# Designing a minibinder for an archaeal PspA-associated domain

The target is an archaeal PspA-associated domain-containing protein, or possibly one domain of it: MIVRLMGEGQYELDSKYLDEMNRIDNNIVEIVTKGDEKTFKTEFMKLTECVRRNGKKVADEIIEPSDIIIPPDDLTLEEAREIFTGHGLIPD

The starting design is an 84-residue minibinder: QRFYINGEISEENFKRSIRIILLMLKRKAEEGDEEAKRLRKRLKKVVKKYPISILIEVFSKVMRVNIDNILEKAQKFIDLVLSQ

The two are predicted to dock like this:
């Protein structure tokens, strides 16, 4: 599968890592709900590092469709609340 | 929290992706990018107006284009939705 880290590029990642990514995502949702900014930054870094460590970087000139998009590394807690815990398609 | 179901983009992955695109457009608009501001408004209108099944189908087509430019990606998505 192809994972895009916004502002960085694309990685080819074996689908066997989806369970780990889903666990981290569920943790992020819980942390964001509690409003714990320091723990959010740590847990979000686990998500991006999972992709970087286990994925193979796709050269930027190679045309590949993305299967998954991940927000940029400098995502704030307020921004994360809209992305990870939003109730509708469009934030208010 | 499913990212893929049987090789197709899930409804939750689609929603997450749209929220990320809207965020990136918001950031560019705050930096003074007037095209990003216009595209953010248009994208919001389009996603409110069309059934989610059509939006997912069109978005799957846009994901097949390797576009790192967020404005170009948003514009392509809007154009394809409007052509339905």
């Amino acid at each position: 599968m192809i994972v895009r880290l916004m502002g960085e590029g694309q990685y080819e990642l074996d689908s066997k890592y989806l369970d780990e990514m889903n666990r981290i995502d569920n943790n992020i949702v819980e942390i964001v709900t509690k409003g714990d900014e320091k723990t959010f930054k740590t847990e979000f870094m686990k998500l991006t590092e999972c992709v970087r460590r286990n994925g193979k970087k796709v050269a930027d000139e190679i045309i590949e469709p993305s299967d998954i998009i991940i927000p940029p590394d400098d995502l704030t807690l307020e921004e994360a609340r809209e992305i990870f815990t939003g109730h509708g398609l469009i934030p208010d | 929290q499913r990212f893929y179901i049987n090789g197709e983009i899930s409804e939750e992955n689609f929603k997450r992706s749209i929220r990320i695109i809207l965020l990136m457009l918001k950031r560019k608009a705050e930096e003074g990018d007037e095209e990003a501001k216009r595209l953010r408004k248009r994208l919001k209108k389009v996603v409110k107006k069309y059934p989610i099944s059509i939006l997912i189908e069109v978005f799957s087509k846009v994901m097949r284009v390797n576009i790192d430019n967020i404005l170009e990606k948003a514009q392509k998505f809007i154009d394809l939705v409007l052509s339905q």

The site combines hydrophobic surface with acidic side chains. The binder's first helix crosses target I69, I70, P71 and I83, with target D25, D74 and E79 nearby. Its N-terminal loop meets the target helix bearing L18, M21 and N22. Its second helix approaches target L89 and I90, while its third helix and the following loop lie near target R4 and I63 to S66.

All structures and outcomes here come from computational prediction, and no binding has been measured. Each design makes swaps in the parent, the best design so far, and is compared with it. Swaps always name binder residues.

## 1. R27M and V47L

In the first helix, binder R27 forms salt bridges with target D74 and E79. In the second, binder V47 rests against target L89 and I90. Swapping both brings a large predicted loss. M27 only grazes target E79, and L47 finds no lasting contact. Losing the charge pairing and losing the hydrophobic contact could each contribute.

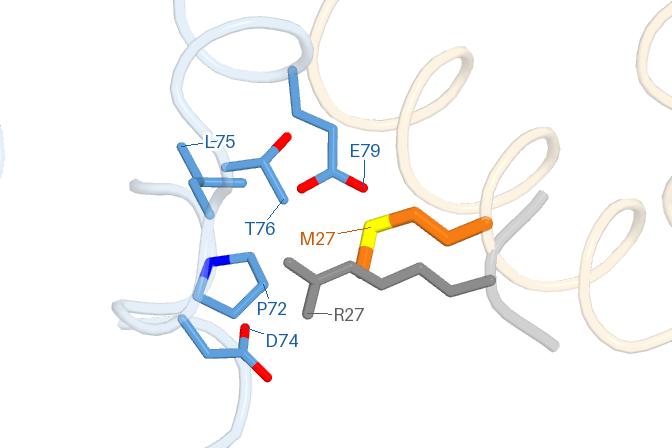
The R27M swap, with the old side chain gray, the new one orange, and target residues including D74 and E79 blue. Here and below, any dashes link polar atoms that lie close in one sampled model; the description keeps to bonds found in a majority of the models.

## 2. F3R and I20R

Binder F3, in the N-terminal loop, nestles among target L18, M21, N22 and I68. Binder I20, in the first helix, covers target I69, I70, P71 and I83. The predicted loss is large. R3 pairs with target D25 and hydrogen-bonds to target N26, while R20 lies against target M6, I69, P71 and I83. The new polar bonds probably cannot repay the cost of removing an aromatic anchor and placing a charge in nonpolar surroundings.

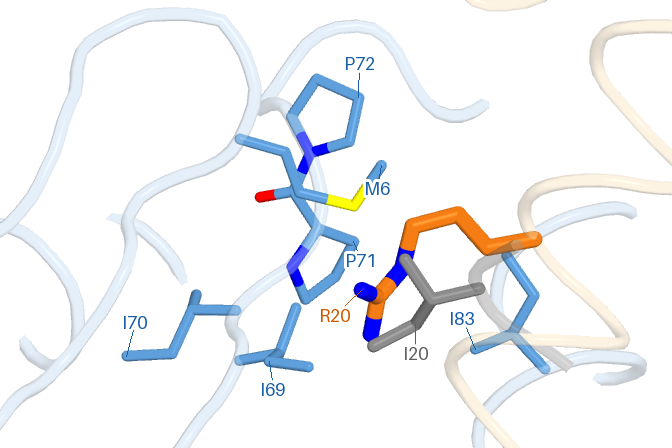
I20R among target M6, I69, I70, P71 and I83.

## 3. M24S and R27W

Binder M24 touches target P72, one helical turn from binder R27 and its salt bridges. This design also suffers a large predicted loss. S24 scarcely reaches target M6. W27 spreads over target P72, L75 and E79 and hydrogen-bonds to the last, but its bulk apparently cannot replace what the arginine and methionine supply together.

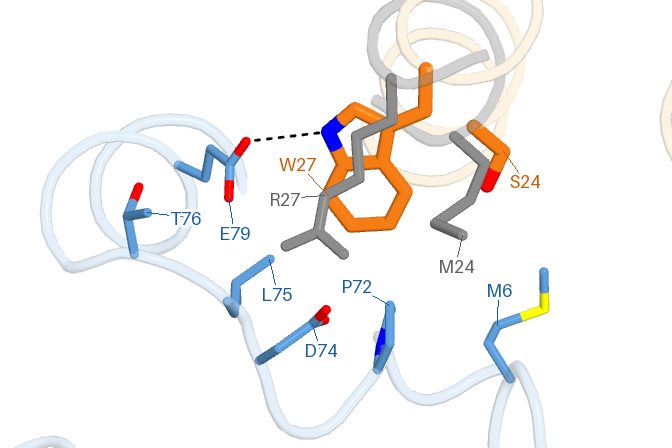
R27W and M24S beside target M6, P72, D74, L75 and E79.

## 4. R16N and I20K

In the first helix, binder R16 forms a salt bridge with target D25, bonds to the backbone of target I83, and leans on target I83 and F84. Binder I20 occupies the adjoining hydrophobic patch. The result is a large predicted loss. The binder cannot be placed reliably, so no new contacts can be described. Disturbing both neighbours may remove the core of the interface.

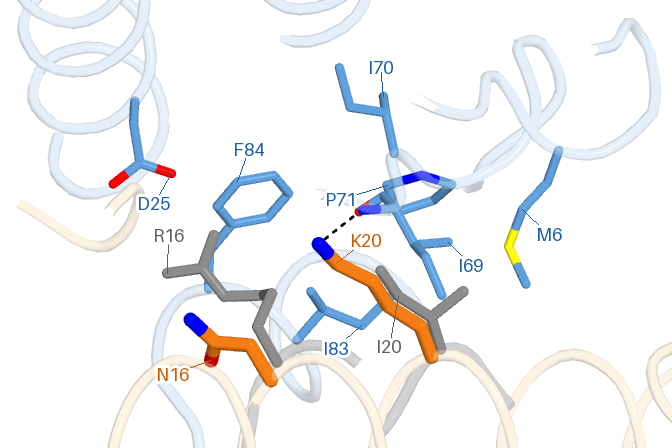
I20K and R16N with target D25, I69, I70, I83 and F84.

## 5. Q1G and R19Q

Binder Q1 bonds through its backbone to target N22, and binder R19, in the first helix, hydrogen-bonds to the target backbone at I83, G86 and G88. The prediction is essentially unchanged. G1 just brushes target N22, while Q19 sits against target I83 and G88 without the hydrogen bonds. Those bonds therefore seem dispensable, perhaps because water can satisfy the same groups.

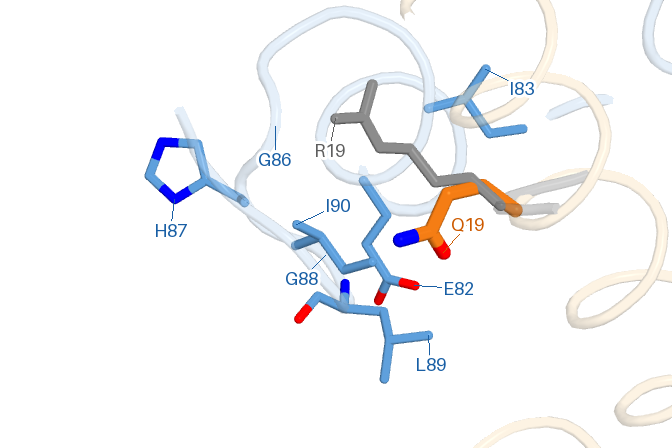
R19Q near target I83, G86 and G88.

## 6. L23Y and D68Y

Binder L23, in the first helix, contacts target E79 and I83. Binder D68, in the loop after the third helix, forms a salt bridge with target R4. Together the swaps give a predicted loss. Y23 keeps target E79 but loses target I83, and Y68 touches target R4 without a complementary charge. Either a poorer fit or the missing salt bridge could be responsible.

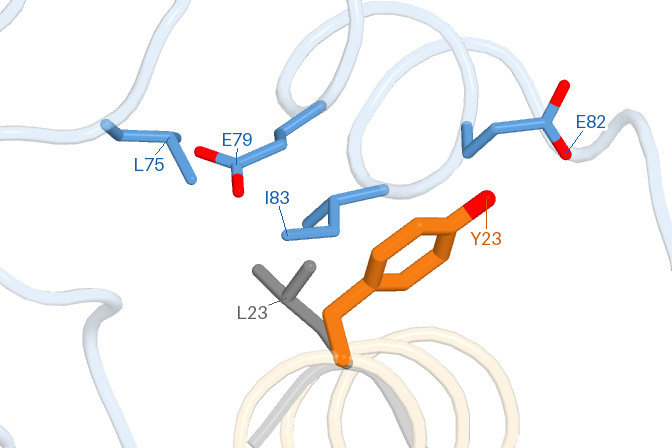
L23Y beside target L75, E79, E82 and I83.

## 7. K48R and N66I

Binder K48, in the second helix, lies against target I90. Binder loop residue N66 hydrogen-bonds to target R4 and the target I62 backbone, and touches target I63. Neither gain nor loss is predicted. R48 has no consistent partner, and I66 rests on target I63 and P65. This edge appears to accept nonpolar contact in place of hydrogen bonds.

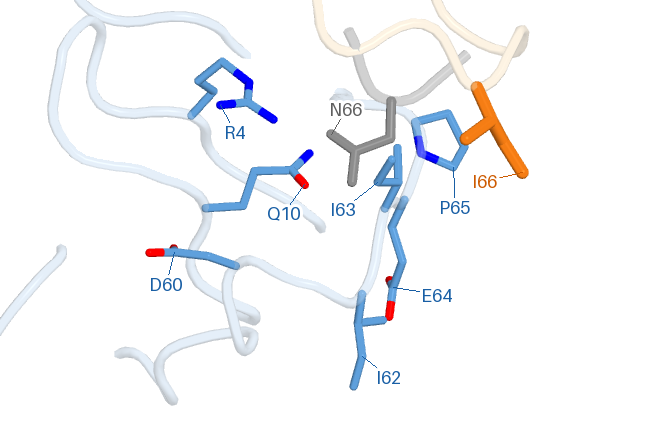
N66I with target R4, I62, I63 and P65.

## 8. S17A and M24L

Along the first helix, binder S17 skims target I69 and binder M24 meets target P72. The design comes out level with the parent. A17 remains marginal, while L24 contacts target M6 and P72. Leucine plausibly does the same hydrophobic job as methionine.

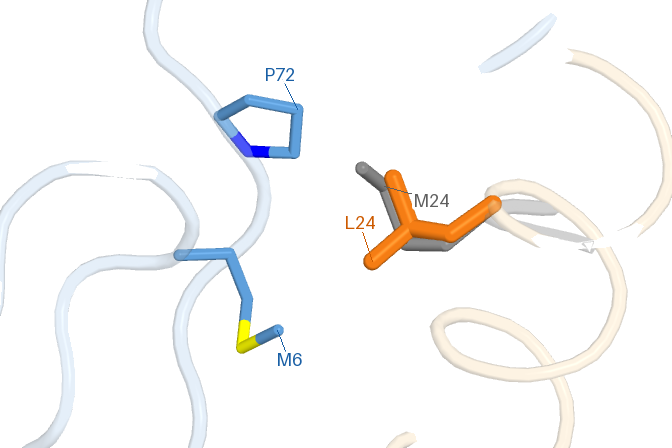
M24L next to target M6 and P72.

## 9. N13D and R27H

Binder N13, early in the first helix, hydrogen-bonds to the backbone of target D67, while binder R27 pairs with target D74 and E79. A predicted loss follows. D13 makes no stable contact, and H27 offers only a hydrogen bond to target E79. Histidine is mostly neutral, so both swaps make the binder less positive beside acidic groups, a likely disadvantage.

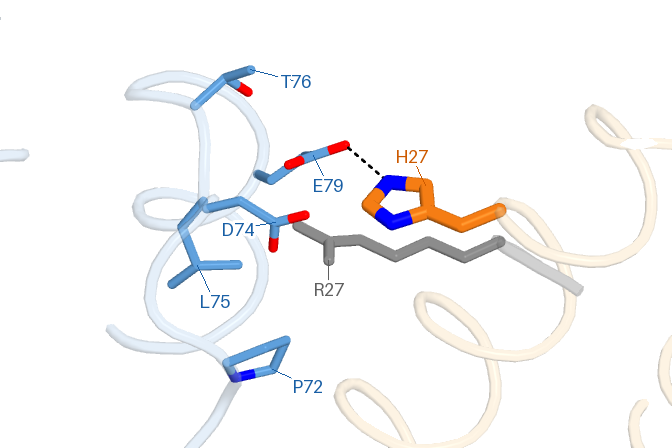
R27H facing target D74 and E79.

## 10. R27M and I67L

The salt-bridging binder R27 again becomes methionine, now alongside a swap at binder I67, a loop residue in faint contact with target R4. This yields a predicted loss, smaller than in design 1. M27 hardly reaches target E79, and L67 grazes target M6. Although R27 is never swapped alone, losses with methionine, tryptophan and histidine all suggest that its charge matters.

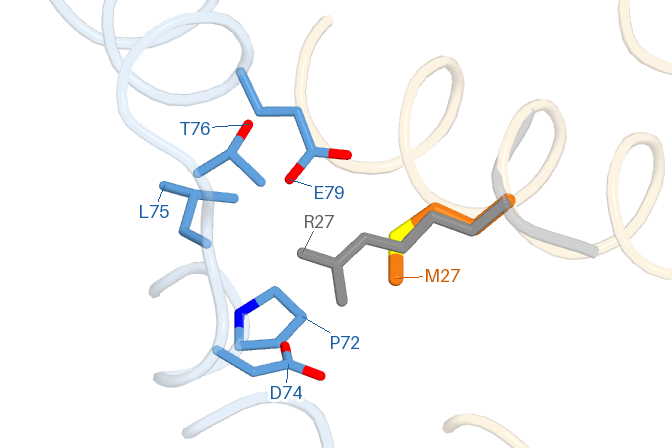
R27M near target P72, D74 and E79.

## 11. Y4L and I67L

Binder Y4, in the N-terminal loop, touches and hydrogen-bonds to target D67, while binder I67 lies at the fringe of target R4. The pair delivers a predicted gain, and this design becomes the parent.

L4 settles against target M1 and L18, and L67 has no persistent contact. Binder Q1 and F3 now touch target D25, and the F3 backbone bonds to target N22. Removing the tyrosine ring may let the loop sit better along the target helix, though neither swap is tested alone.

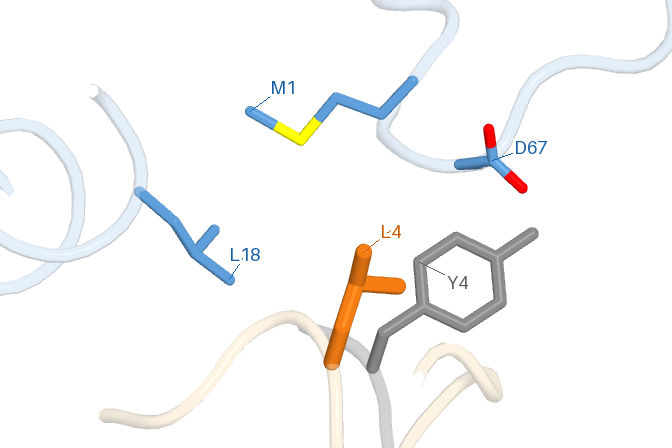
Y4L among target M1, L18 and D67.

## 12. Q1S and N66G

In the new parent, binder Q1 touches target D25 and bonds through its backbone to target N26. Binder N66 bonds to the target I62 backbone and contacts target I63. The prediction holds steady. S1 keeps the backbone bond and hydrogen-bonds to target D25, while G66 only skims target I63 and E64. As in design 7, the asparagine seems unnecessary.

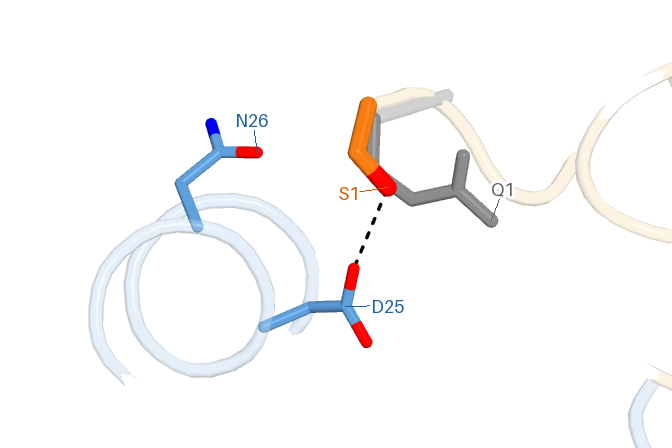
Q1S beside target D25 and N26.

## 13. Q1S and E34K

Binder Q1, next to target D25 and N26, is swapped along with binder E34, a second-helix residue with no regular target partner. No appreciable change is predicted. S1 bonds as in design 12, and K34 remains unengaged. Positive charge away from the interface seems to offer little.

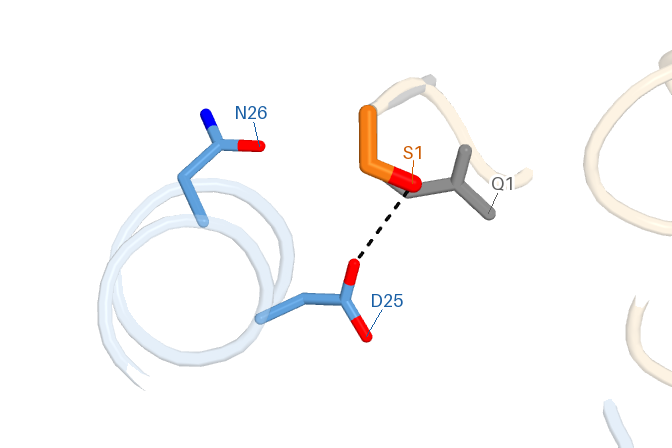
Q1S with target D25 and N26.

## 14. Q1L and M63F

Binder Q1 contacts target D25 and N26, and binder M63, in the third helix, lies against target S66 and I69. The design roughly ties with the parent. L1 preserves the glutamine's contacts, whereas F63 only brushes target S66. A backbone bond needs no particular side chain, which may explain the tolerance at position 1.

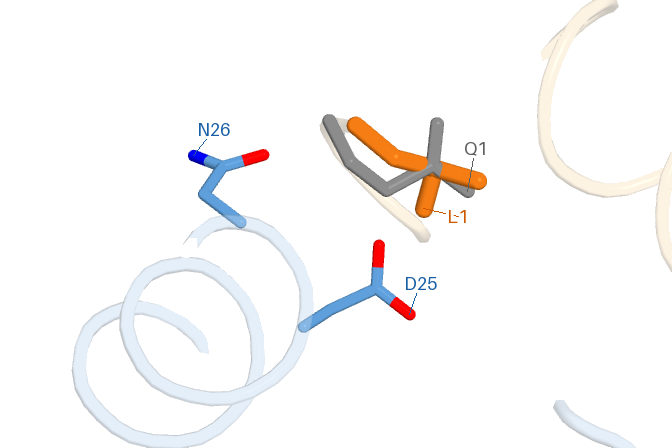
Q1L next to target D25 and N26.

## 15. L4R and K48L

Binder L4 rests on target M1 and L18, and binder K48 now lightly touches target L89. The predicted effect is neutral. The new arginine makes little contact with target L18, L48 meets target I90, and binder Q1 loses its contacts. Either L48 compensates, or the gain in design 11 does not depend on leucine's own contacts at position 4.

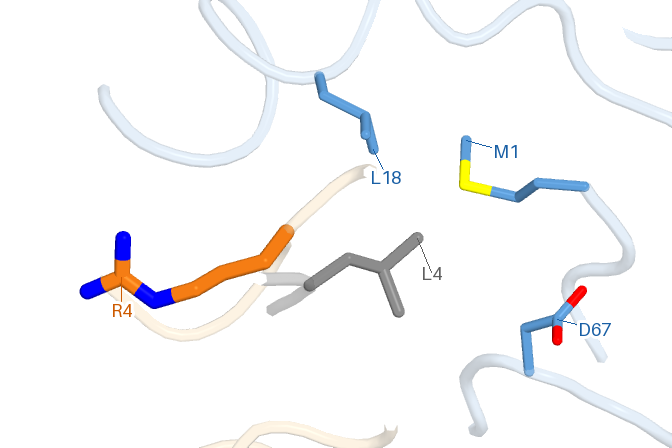
L4R near target M1, L18 and D67.

## 16. R16M and L23K

Binder R16 links target D25 with target I83 and F84, while binder L23 covers target E79 and I83. These swaps produce a large predicted loss, and the binder shifts on the target. M16 retains contact with target I83 and F84 but loses the salt bridge and backbone bond. K23 pairs with target E82 and touches target P91, and the N-terminal loop rearranges so that binder R2 pairs with target D25. Read with design 4, this suggests that R16 helps fix the binder's position, although L23K may share the blame.

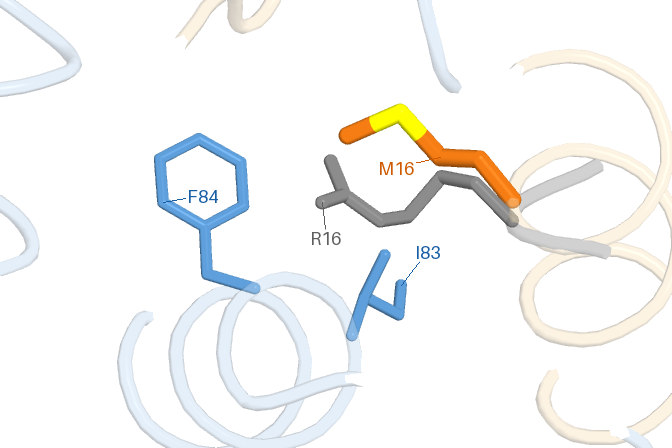
R16M beside target I83 and F84, with the old binder laid onto the new pose.

## 17. L55T and L71N

Binder L55 and L71 sit in the third and fourth helices, and neither maintains contact with the target. The outcome is a predicted gain, and both swaps are kept. T55 and N71 do not engage the target either, so their contacts leave the gain unexplained.

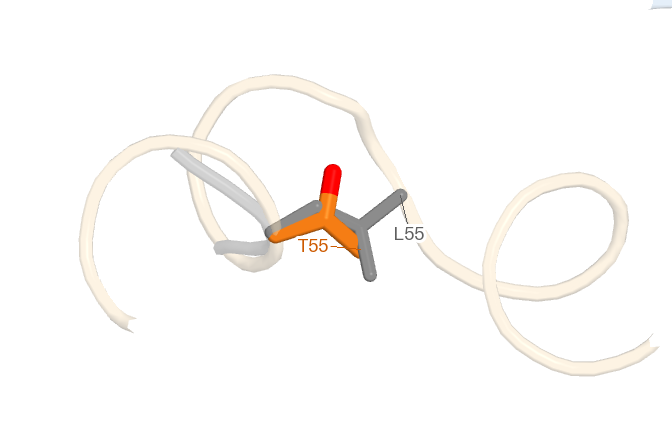
L55T, with no target residue close enough to be drawn.

## What this target wants from a binder

The best design is design 17, which carries Y4L, L55T, I67L and L71N and shows a large predicted gain over the start: QRFLINGEISEENFKRSIRIILLMLKRKAEEGDEEAKRLRKRLKKVVKKYPISITIEVFSKVMRVNLDNINEKAQKFIDLVLSQ

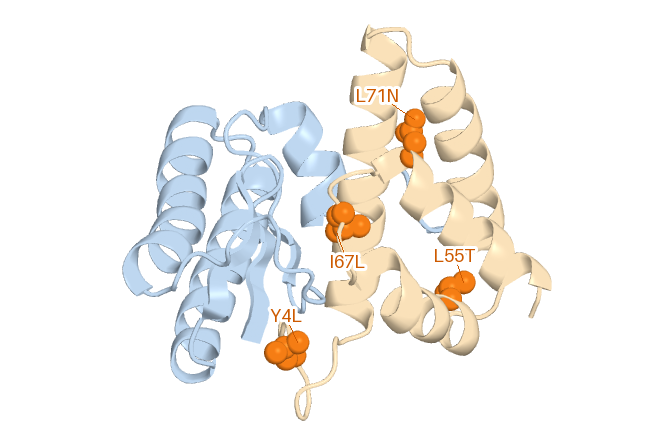
The final complex, with the target pale blue, the binder pale orange, and side chains that differ from the start as orange spheres.

The predictions favor a first helix with a hydrophobic centre flanked by arginines. Binder I20, L23 and M24 cover the surface around target I69 to P72 and I83, and leucine also appears acceptable at position 24. Binder R16 reaches target D25, while binder R27 reaches target D74 and E79. Because the swaps come in pairs, these individual roles are inferences.

Around that core, the predictions favor keeping the aromatic binder F3 against target M21 and I68, the hydrogen-bonding binder N13 at the target D67 backbone, and the acidic binder D68 opposite target R4. Binder positions 1, 17, 19, 34, 48, 63 and 66 tolerate the swaps tried. Predicted gains accompany leucines at 4 and 67, though arginine is also tolerated at 4, and small polar residues at 55 and 71, outside the interface.

The predictions disfavor removing either flanking arginine, putting a charge at binder position 3, 13, 20 or 23, or introducing tyrosines at 23 and 68 together. In these designs, a new salt bridge or a broader contact does not make up for disturbing the core.